# Mutating a nanobody against a Parvarchaeum DUF424 protein

The target was a DUF424 domain-containing protein from Parvarchaeum, possibly a single domain of it, and the binder was a 122-residue nanobody. All structures were computed, and every effect on binding was a judgement from a predicted interface, not a measurement. Numbering runs sequentially along each chain, not by an antibody scheme.

Target sequence: MAFSMKIHNKGESNEIIAVCDSALLGKTLNDDEKEIEFLVSPDFYGNETLEWDEIKIALIRGSNINIIGNDVVELASKEGIINQNNTIDINGIKHAQVYVI

Starting design: QVQLQESGGGLVQAGGSLRLSCAASGNTYGINIMGWYRQAPGKERELVAGINNNGNTKYADSVKGRFTISRDNAKNTVYLQMNSLKPEDTAVYYCAVKVWNPRNPLSYYDYWGQGTQVTVSS

Co-folded model of the target and the binder:
């Protein structure tokens, strides 16, 4: 399994760690029922091929996270980074966000 | 578009309790943070309590130990249990939510309720 990651506003209070399954990069996810059209953009998720161990280290820092893809969501849920009951389904693809309060 | 409907405000004597509710409707997928703010006359709006979708909470110092925020994600509803109310808690209480912005994922949409009056008499 391979992932892409980009860290936005690194070191600032509004830091966001964006991760996707690499297979989703460049795809547009459409869900007519939820009125979603979402491009899995390399501008937001990066354009990399990374392994889970590197991704996990970033995601446990306690920053805001935005993750998309069934593989990254499953792994993050197993690690307790997200609650899988609070994921959003976009036409069969899971999306989760945790914003630090 | 998200619509917020607040309820549970009113007049209560000091030491009493109220429970505020706020139900979100419309396009409610992607609601991330839900919270309560208040504004007393002549004062700026202040955060009272917030809760994220992992259940992490934050409280204003002035309400810690007296107020409890909770949410029911299945109902898209946030609650504020207000105990040991003081005249200083008198304000208009606003529900607010932050919702995922798929067009600019570095930002979010903010939606606000119309507010509900809480009046605490001595």
């Amino acid at each position: 399994m391979a992932f892409s990651m980009k860290i936005h506003n690194k070191g600032e209070s509004n830091e966001i760690i964006a991760v996707c399954d690499s297979a989703l990069l460049g795809k547009t996810l459409n869900d007519d029922e939820k009125e979603i059209e979402f491009l899995v953009s390399p501008d937001f998720y990066g354009n990399e091929t990374l392994e889970w161990d590197e991704i996990k280290i970033a995601l446990i820092r306690g920053s805001n996270i935005n993750i998309i893809g069934n593989d990254v969501v499953e792994l993050a849920s197993k690690e307790g980074i997200i609650n899988q009951n609070n994921t959003i389904d976009i036409n069969g693809i899971k999306h989760a966000q945790v914003y630090v309060i | 578009q998200v619509q917020l409907q607040e309820s549970g405000g009113g007049l209560v004597q000091a030491g009493g309790s109220l429970r505020l509710s706020c139900a979100a409707s419309g396009n409610t997928y992607g609601i991330n943070i839900m919270g309560w703010y208040r504004q007393a006359p002549g004062k700026e709006r202040e955060l009272v309590a917030g809760i994220n979708n992992n259940g992490n909470t934050k409280y204003a110092d002035s309400v810690k130990g007296r107020f409890t925020i909770s949410r029911d994600n299945a109902k898209n509803t946030v609650y504020l249990q207000m105990n040991s109310l003081k005249p200083e808690d008198t304000a208009v209480y606003y529900c607010a939510v932050k919702v995922w912005n798929p067009r600019n994922p570095l930002s979010y949409y903010d939606y606000w309720g119309q507010g509900t009056q809480v009046t605490v008499s001595s």

In the starting model, the binder's CDR3 lay across a largely nonpolar surface. Its W100 touched target I36, F38, I90, H95 and Q97, while P102 met F38, P105 met F44, and L106 met H8 and F44. In CDR1, Y29 rested against target K34, I36 and I88. Binder N32, I33 and Y108 gathered around target Y99, and binder K58 lay against I101.

CDR2 supplied hydrogen bonds, from N52, N53 and N54 to the target backbone at Y99, Q97, I81 and N83. Binder N53 and framework N73 also bonded to target N86. Each variant was made from, and compared with, the best design so far, called the incumbent.

## 1. W100P

With W100P, predicted affinity decreased. The CDR3 tryptophan had reached target I36, F38, I90, H95 and Q97, whereas proline touched only Q97 and Y99. Binder N32 gained a hydrogen bond to the Q97 backbone, but this apparently could not replace the broad surface of the indole ring.

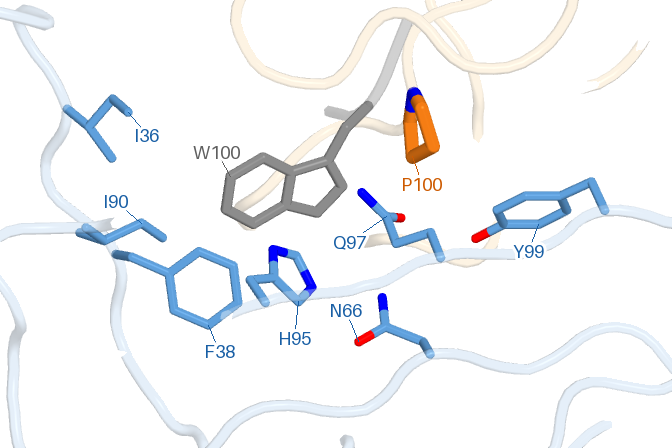
W100P, with the old side chain in gray, the new one in orange and target residues, including I36, F38, H95 and Q97, in blue. Dashes in these pictures mark polar contacts in a single prediction; a bond that most other predictions lack is treated as absent in the text.

## 2. W100I

W100I came out far behind in the prediction. Isoleucine also reached only target Q97 and Y99, and new contacts from binder N32, N52 and N54 did not compensate. Hydrophobicity without tryptophan's reach seemed insufficient, although the contacts did not explain why isoleucine fared worse than proline.

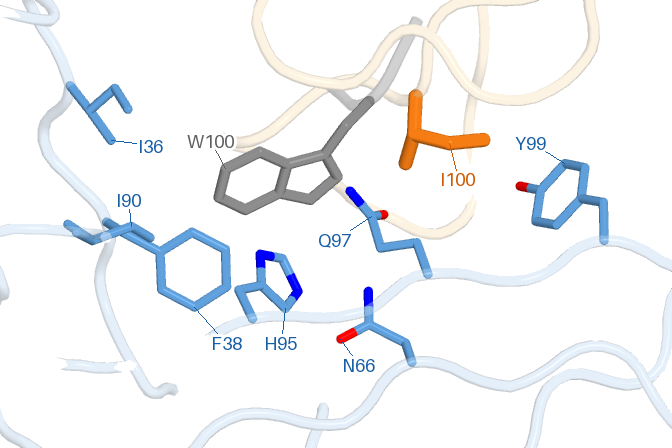
W100I beside target I36, F38, H95, Q97 and Y99.

## 3. P102L

P102L left predicted affinity about level. Leucine met target F38 from CDR3, just as proline had. Binder W100 added a contact with target N66, and N32 bonded to the Q97 backbone, but neither brought a net benefit. The starting design remained the incumbent.

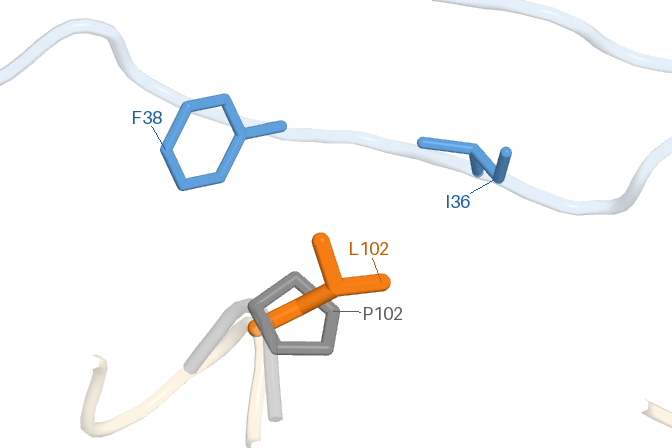
P102L near target I36 and F38.

## 4. W100H

The modelled interaction got much weaker with W100H. Histidine touched and hydrogen-bonded to target Q97 but lost I36, F38, I90 and H95. Its ring was probably too small and polar to cover the surface that tryptophan had spanned.

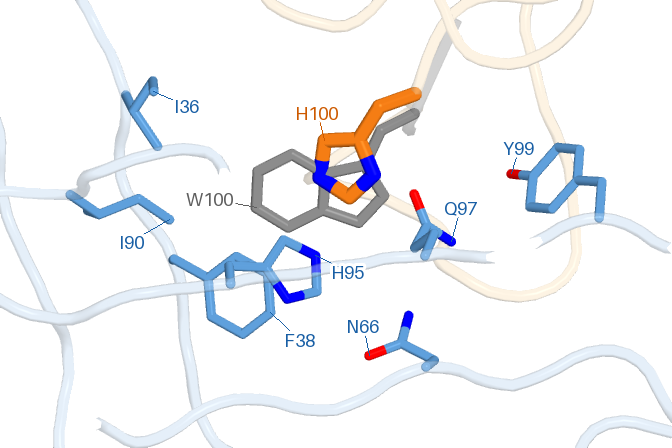
W100H among target I36, F38, I90, H95 and Q97.

## 5. G50V

G50V made no appreciable difference to the prediction. The CDR2 glycine had only grazed target I101, and valine made fuller contact with it. That extra nonpolar contact seemed to be worth little, and the mutation was not kept.

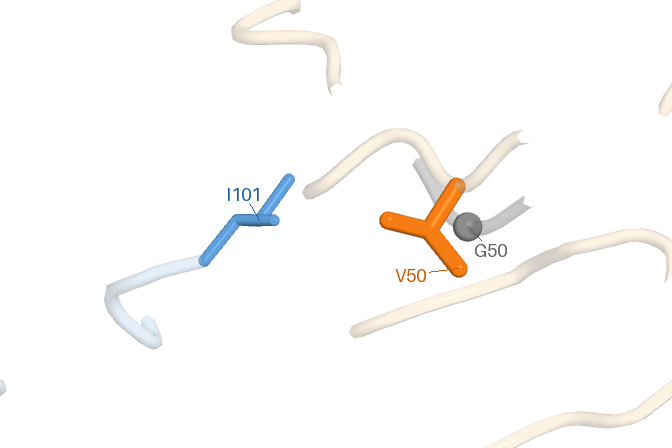
G50V next to target I101.

## 6. N32L

Predicted affinity rose with N32L. The CDR1 asparagine had touched target Y99, and leucine lay against both Y99 and Q97. Binder I33 also gained a contact with target I101, and binder K98 with Y99. A nonpolar side chain plausibly fitted the tyrosine ring better than an amide had, and may have helped its neighbours settle. This variant became the incumbent.

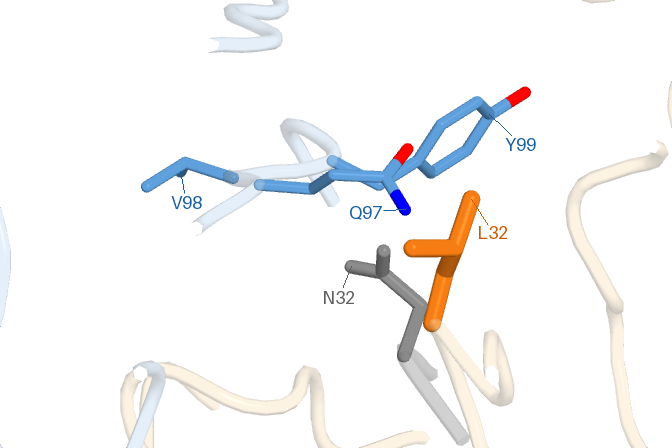
N32L alongside target Q97, V98 and Y99.

## 7. P102I

P102I came out ahead in the prediction and was carried forward with N32L. Isoleucine had the same partner as proline, target F38, so the contacts did not explain the gain. Its branched shape may have suited the ring, but leucine had been tested before N32L, so the two were not directly compared.

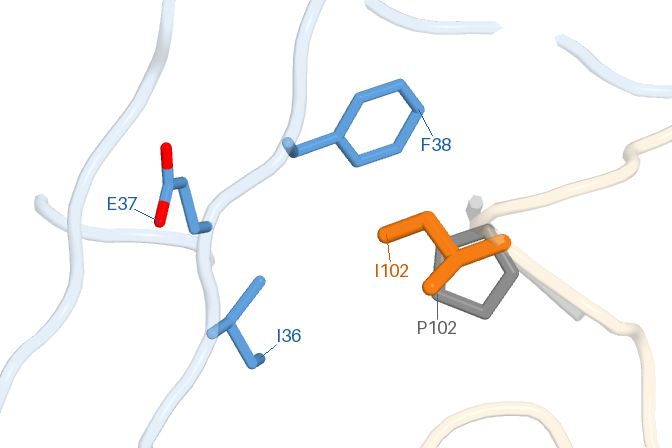
P102I facing target I36, E37 and F38.

## 8. I33L

With I33L, the modelled interaction held steady. Both side chains reached from CDR1 to target Y99 and I101, suggesting that this spot accepted either shape of aliphatic group. The incumbent kept I33.

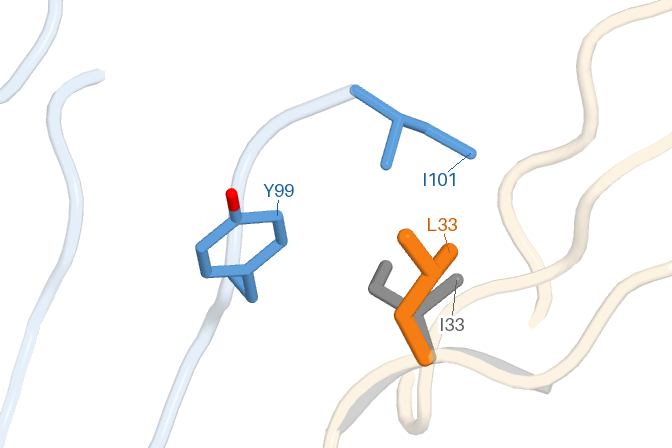
I33L with target Y99 and I101.

## 9. W100Y

Predicted affinity fell sharply with W100Y. In the incumbent, tryptophan touched target F38, F44, N66, H95 and Q97. Tyrosine kept H95 and Q97 and hydrogen-bonded to N66, but lost both phenylalanines. Binder Y29 also lost target I90 and its bond to H95, and N54 lost its bond to the N83 backbone, though N52 gained I101.

Every replacement at position 100 had given up F38, which suggested that the larger indole was needed to span this patch.

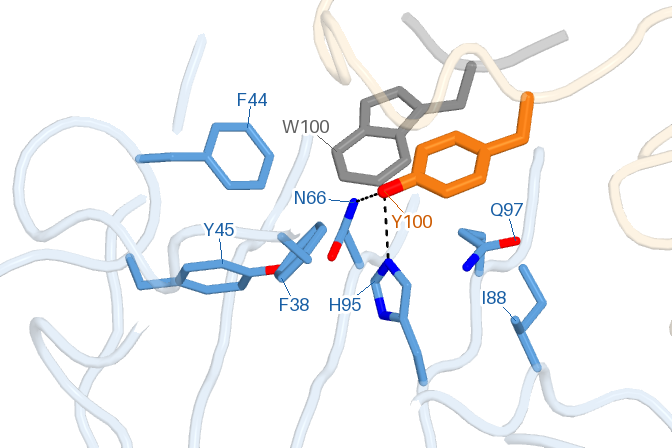
W100Y amid target F38, F44, N66, H95 and Q97.

## 10. L106Q

L106Q finished roughly even in the prediction and was not kept. Glutamine preserved this CDR3 position's contacts with target H8 and F44, so a strictly nonpolar side chain seemed unnecessary. Elsewhere, binder N52 gained target I101 while N54 lost V98.

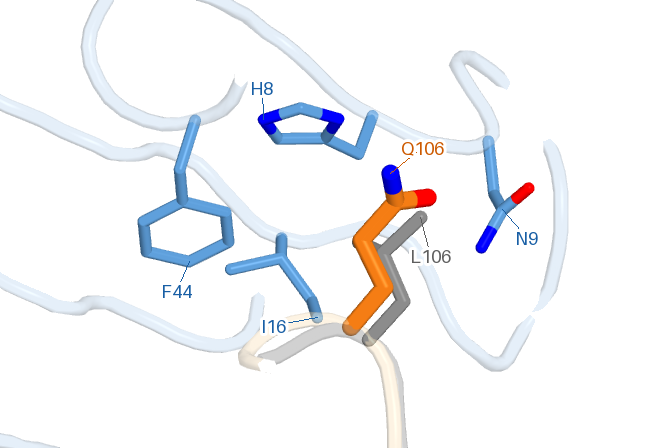
L106Q close to target H8, I16 and F44.

## 11. G30F

G30F increased predicted affinity. The CDR1 glycine had scarcely reached target Q97, whereas phenylalanine lay against I36, I88 and H95 on the target's strands. Neighbouring binder Y29 picked up K34 while giving up I88, I90 and its hydrogen bond to H95. The new ring probably covered this mostly nonpolar patch well enough to outweigh those losses. G30F joined N32L and P102I in the incumbent.

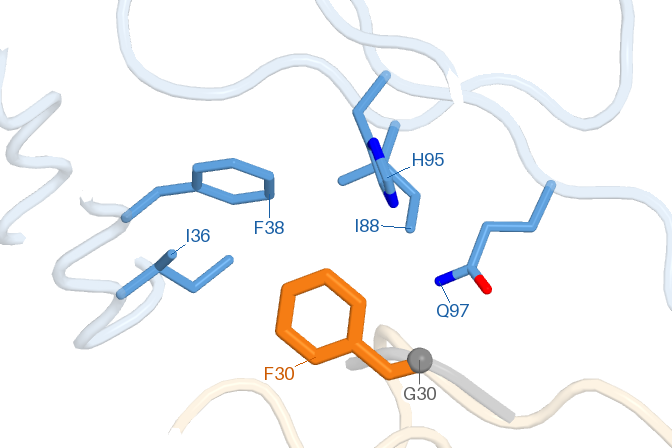
G30F against target I36, I88 and H95.

## 12. I102P

The reversion I102P left the modelled interaction essentially unchanged. Proline still met target F38, binder F30 gained a contact with that ring, and N54 lost its bond to the N83 backbone. Isoleucine's earlier advantage thus appeared to depend on context, perhaps because F30 could now help cover F38. The incumbent retained I102.

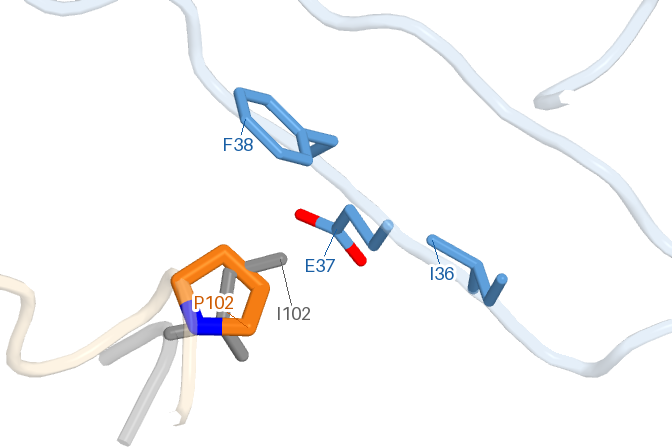
I102P beside target I36, E37 and F38.

## 13. N56Q

Predicted affinity hardly moved with N56Q. The CDR2 asparagine had only brushed target I101, and the longer glutamine brushed both V98 and I101. The position seemed too peripheral for the extra length to matter, and N56 stayed.

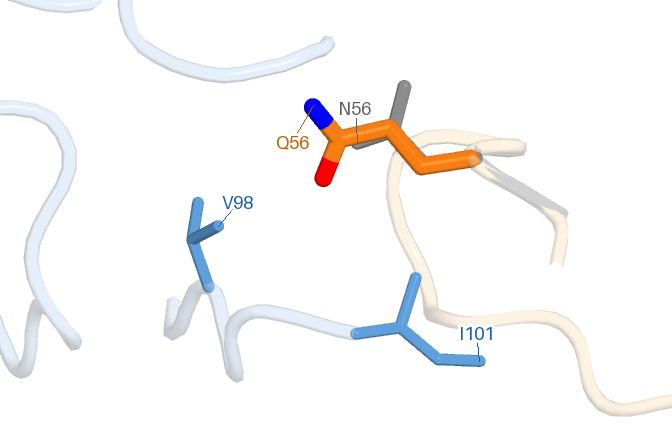
N56Q near target V98 and I101.

## 14. Y29F

Y29F came out neither ahead nor behind in the prediction. Both rings rested against target K34 and I36. With F30 in place, this CDR1 tyrosine no longer bonded to H95, which may be why its hydroxyl was dispensable. The incumbent was unchanged.

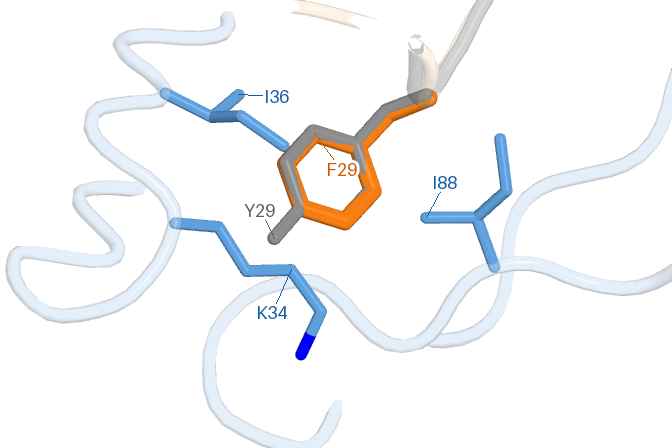
Y29F with target K34, I36 and I88.

## 15. F30I

F30I weakened the modelled interaction. Isoleucine kept target I88 but lost I36 and H95. Binder Y29 returned to I88 and H95, restoring its hydrogen bond but leaving K34, and W100 lost target N66. As with glycine at position 30, having Y29 on this patch seemed a poorer arrangement than covering it with the flat ring of F30.

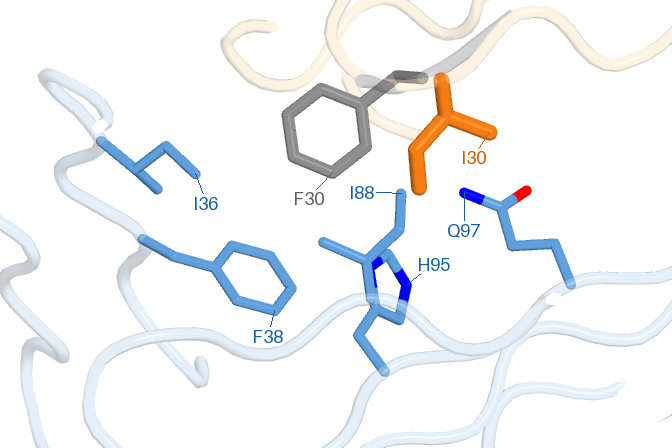
F30I among target I36, F38, I88 and H95.

## 16. G50S

With G50S, predicted affinity stayed about the same, and the incumbent stood. Serine, like glycine, made only glancing contact with target I101, and binder N54 lost its bond to the N83 backbone. Together with the valine result, this suggested that position 50 was indifferent among the small side chains tried.

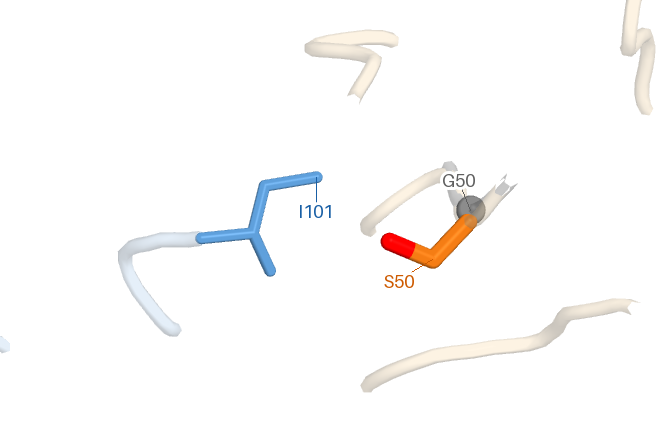
G50S next to target I101.

## The resulting design

The best design was G30F+N32L+P102I. It came out far ahead of the starting design in the prediction, and its interface was modelled with confidence.

Final sequence: QVQLQESGGGLVQAGGSLRLSCAASGNTYFILIMGWYRQAPGKERELVAGINNNGNTKYADSVKGRFTISRDNAKNTVYLQMNSLKPEDTAVYYCAVKVWNIRNPLSYYDYWGQGTQVTVSS

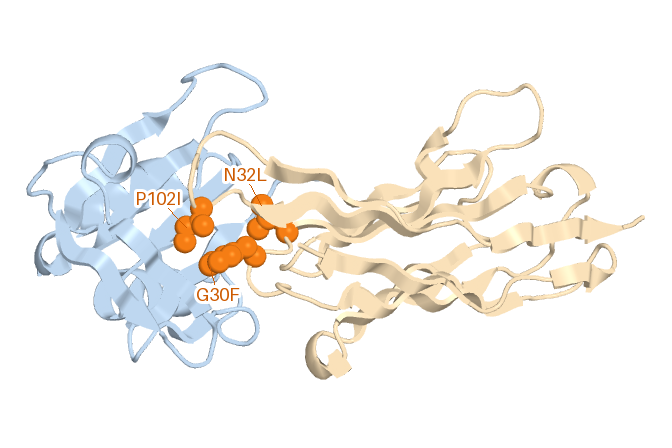
The whole final complex, with the target in pale blue, the binder in pale orange and the side chains changed by G30F+N32L+P102I as orange spheres.

## What this target wants from a binder

The predictions favored broad aromatic coverage of the target's strands. Binder position 100 needed tryptophan, which in the final model touched target F38, N66, H95 and Q97. Position 30 did best with phenylalanine, over target I36, I88 and H95. At position 32, leucine was favored over asparagine against target Q97 and Y99. Binder 102 met target F38 with each nonpolar residue tried, although isoleucine's edge over proline was no longer evident once F30 was present.

The final model also had hydrogen bonds from binder N52 and N54 to the target backbone, and from N53 and N73 to target N86. These binder positions were never mutated, so their importance was untested, as was that of K58, K98, P105 and Y108. The predictions tolerated phenylalanine at binder 29, leucine at 33, valine or serine at 50, and glutamine at 56 or 106, without rewarding any of them.

The main thing the predictions argued against was shrinking W100 or F30. Smaller hydrophobic residues fell short at both positions, and at 100 so did smaller aromatic rings, even when they made a new hydrogen bond.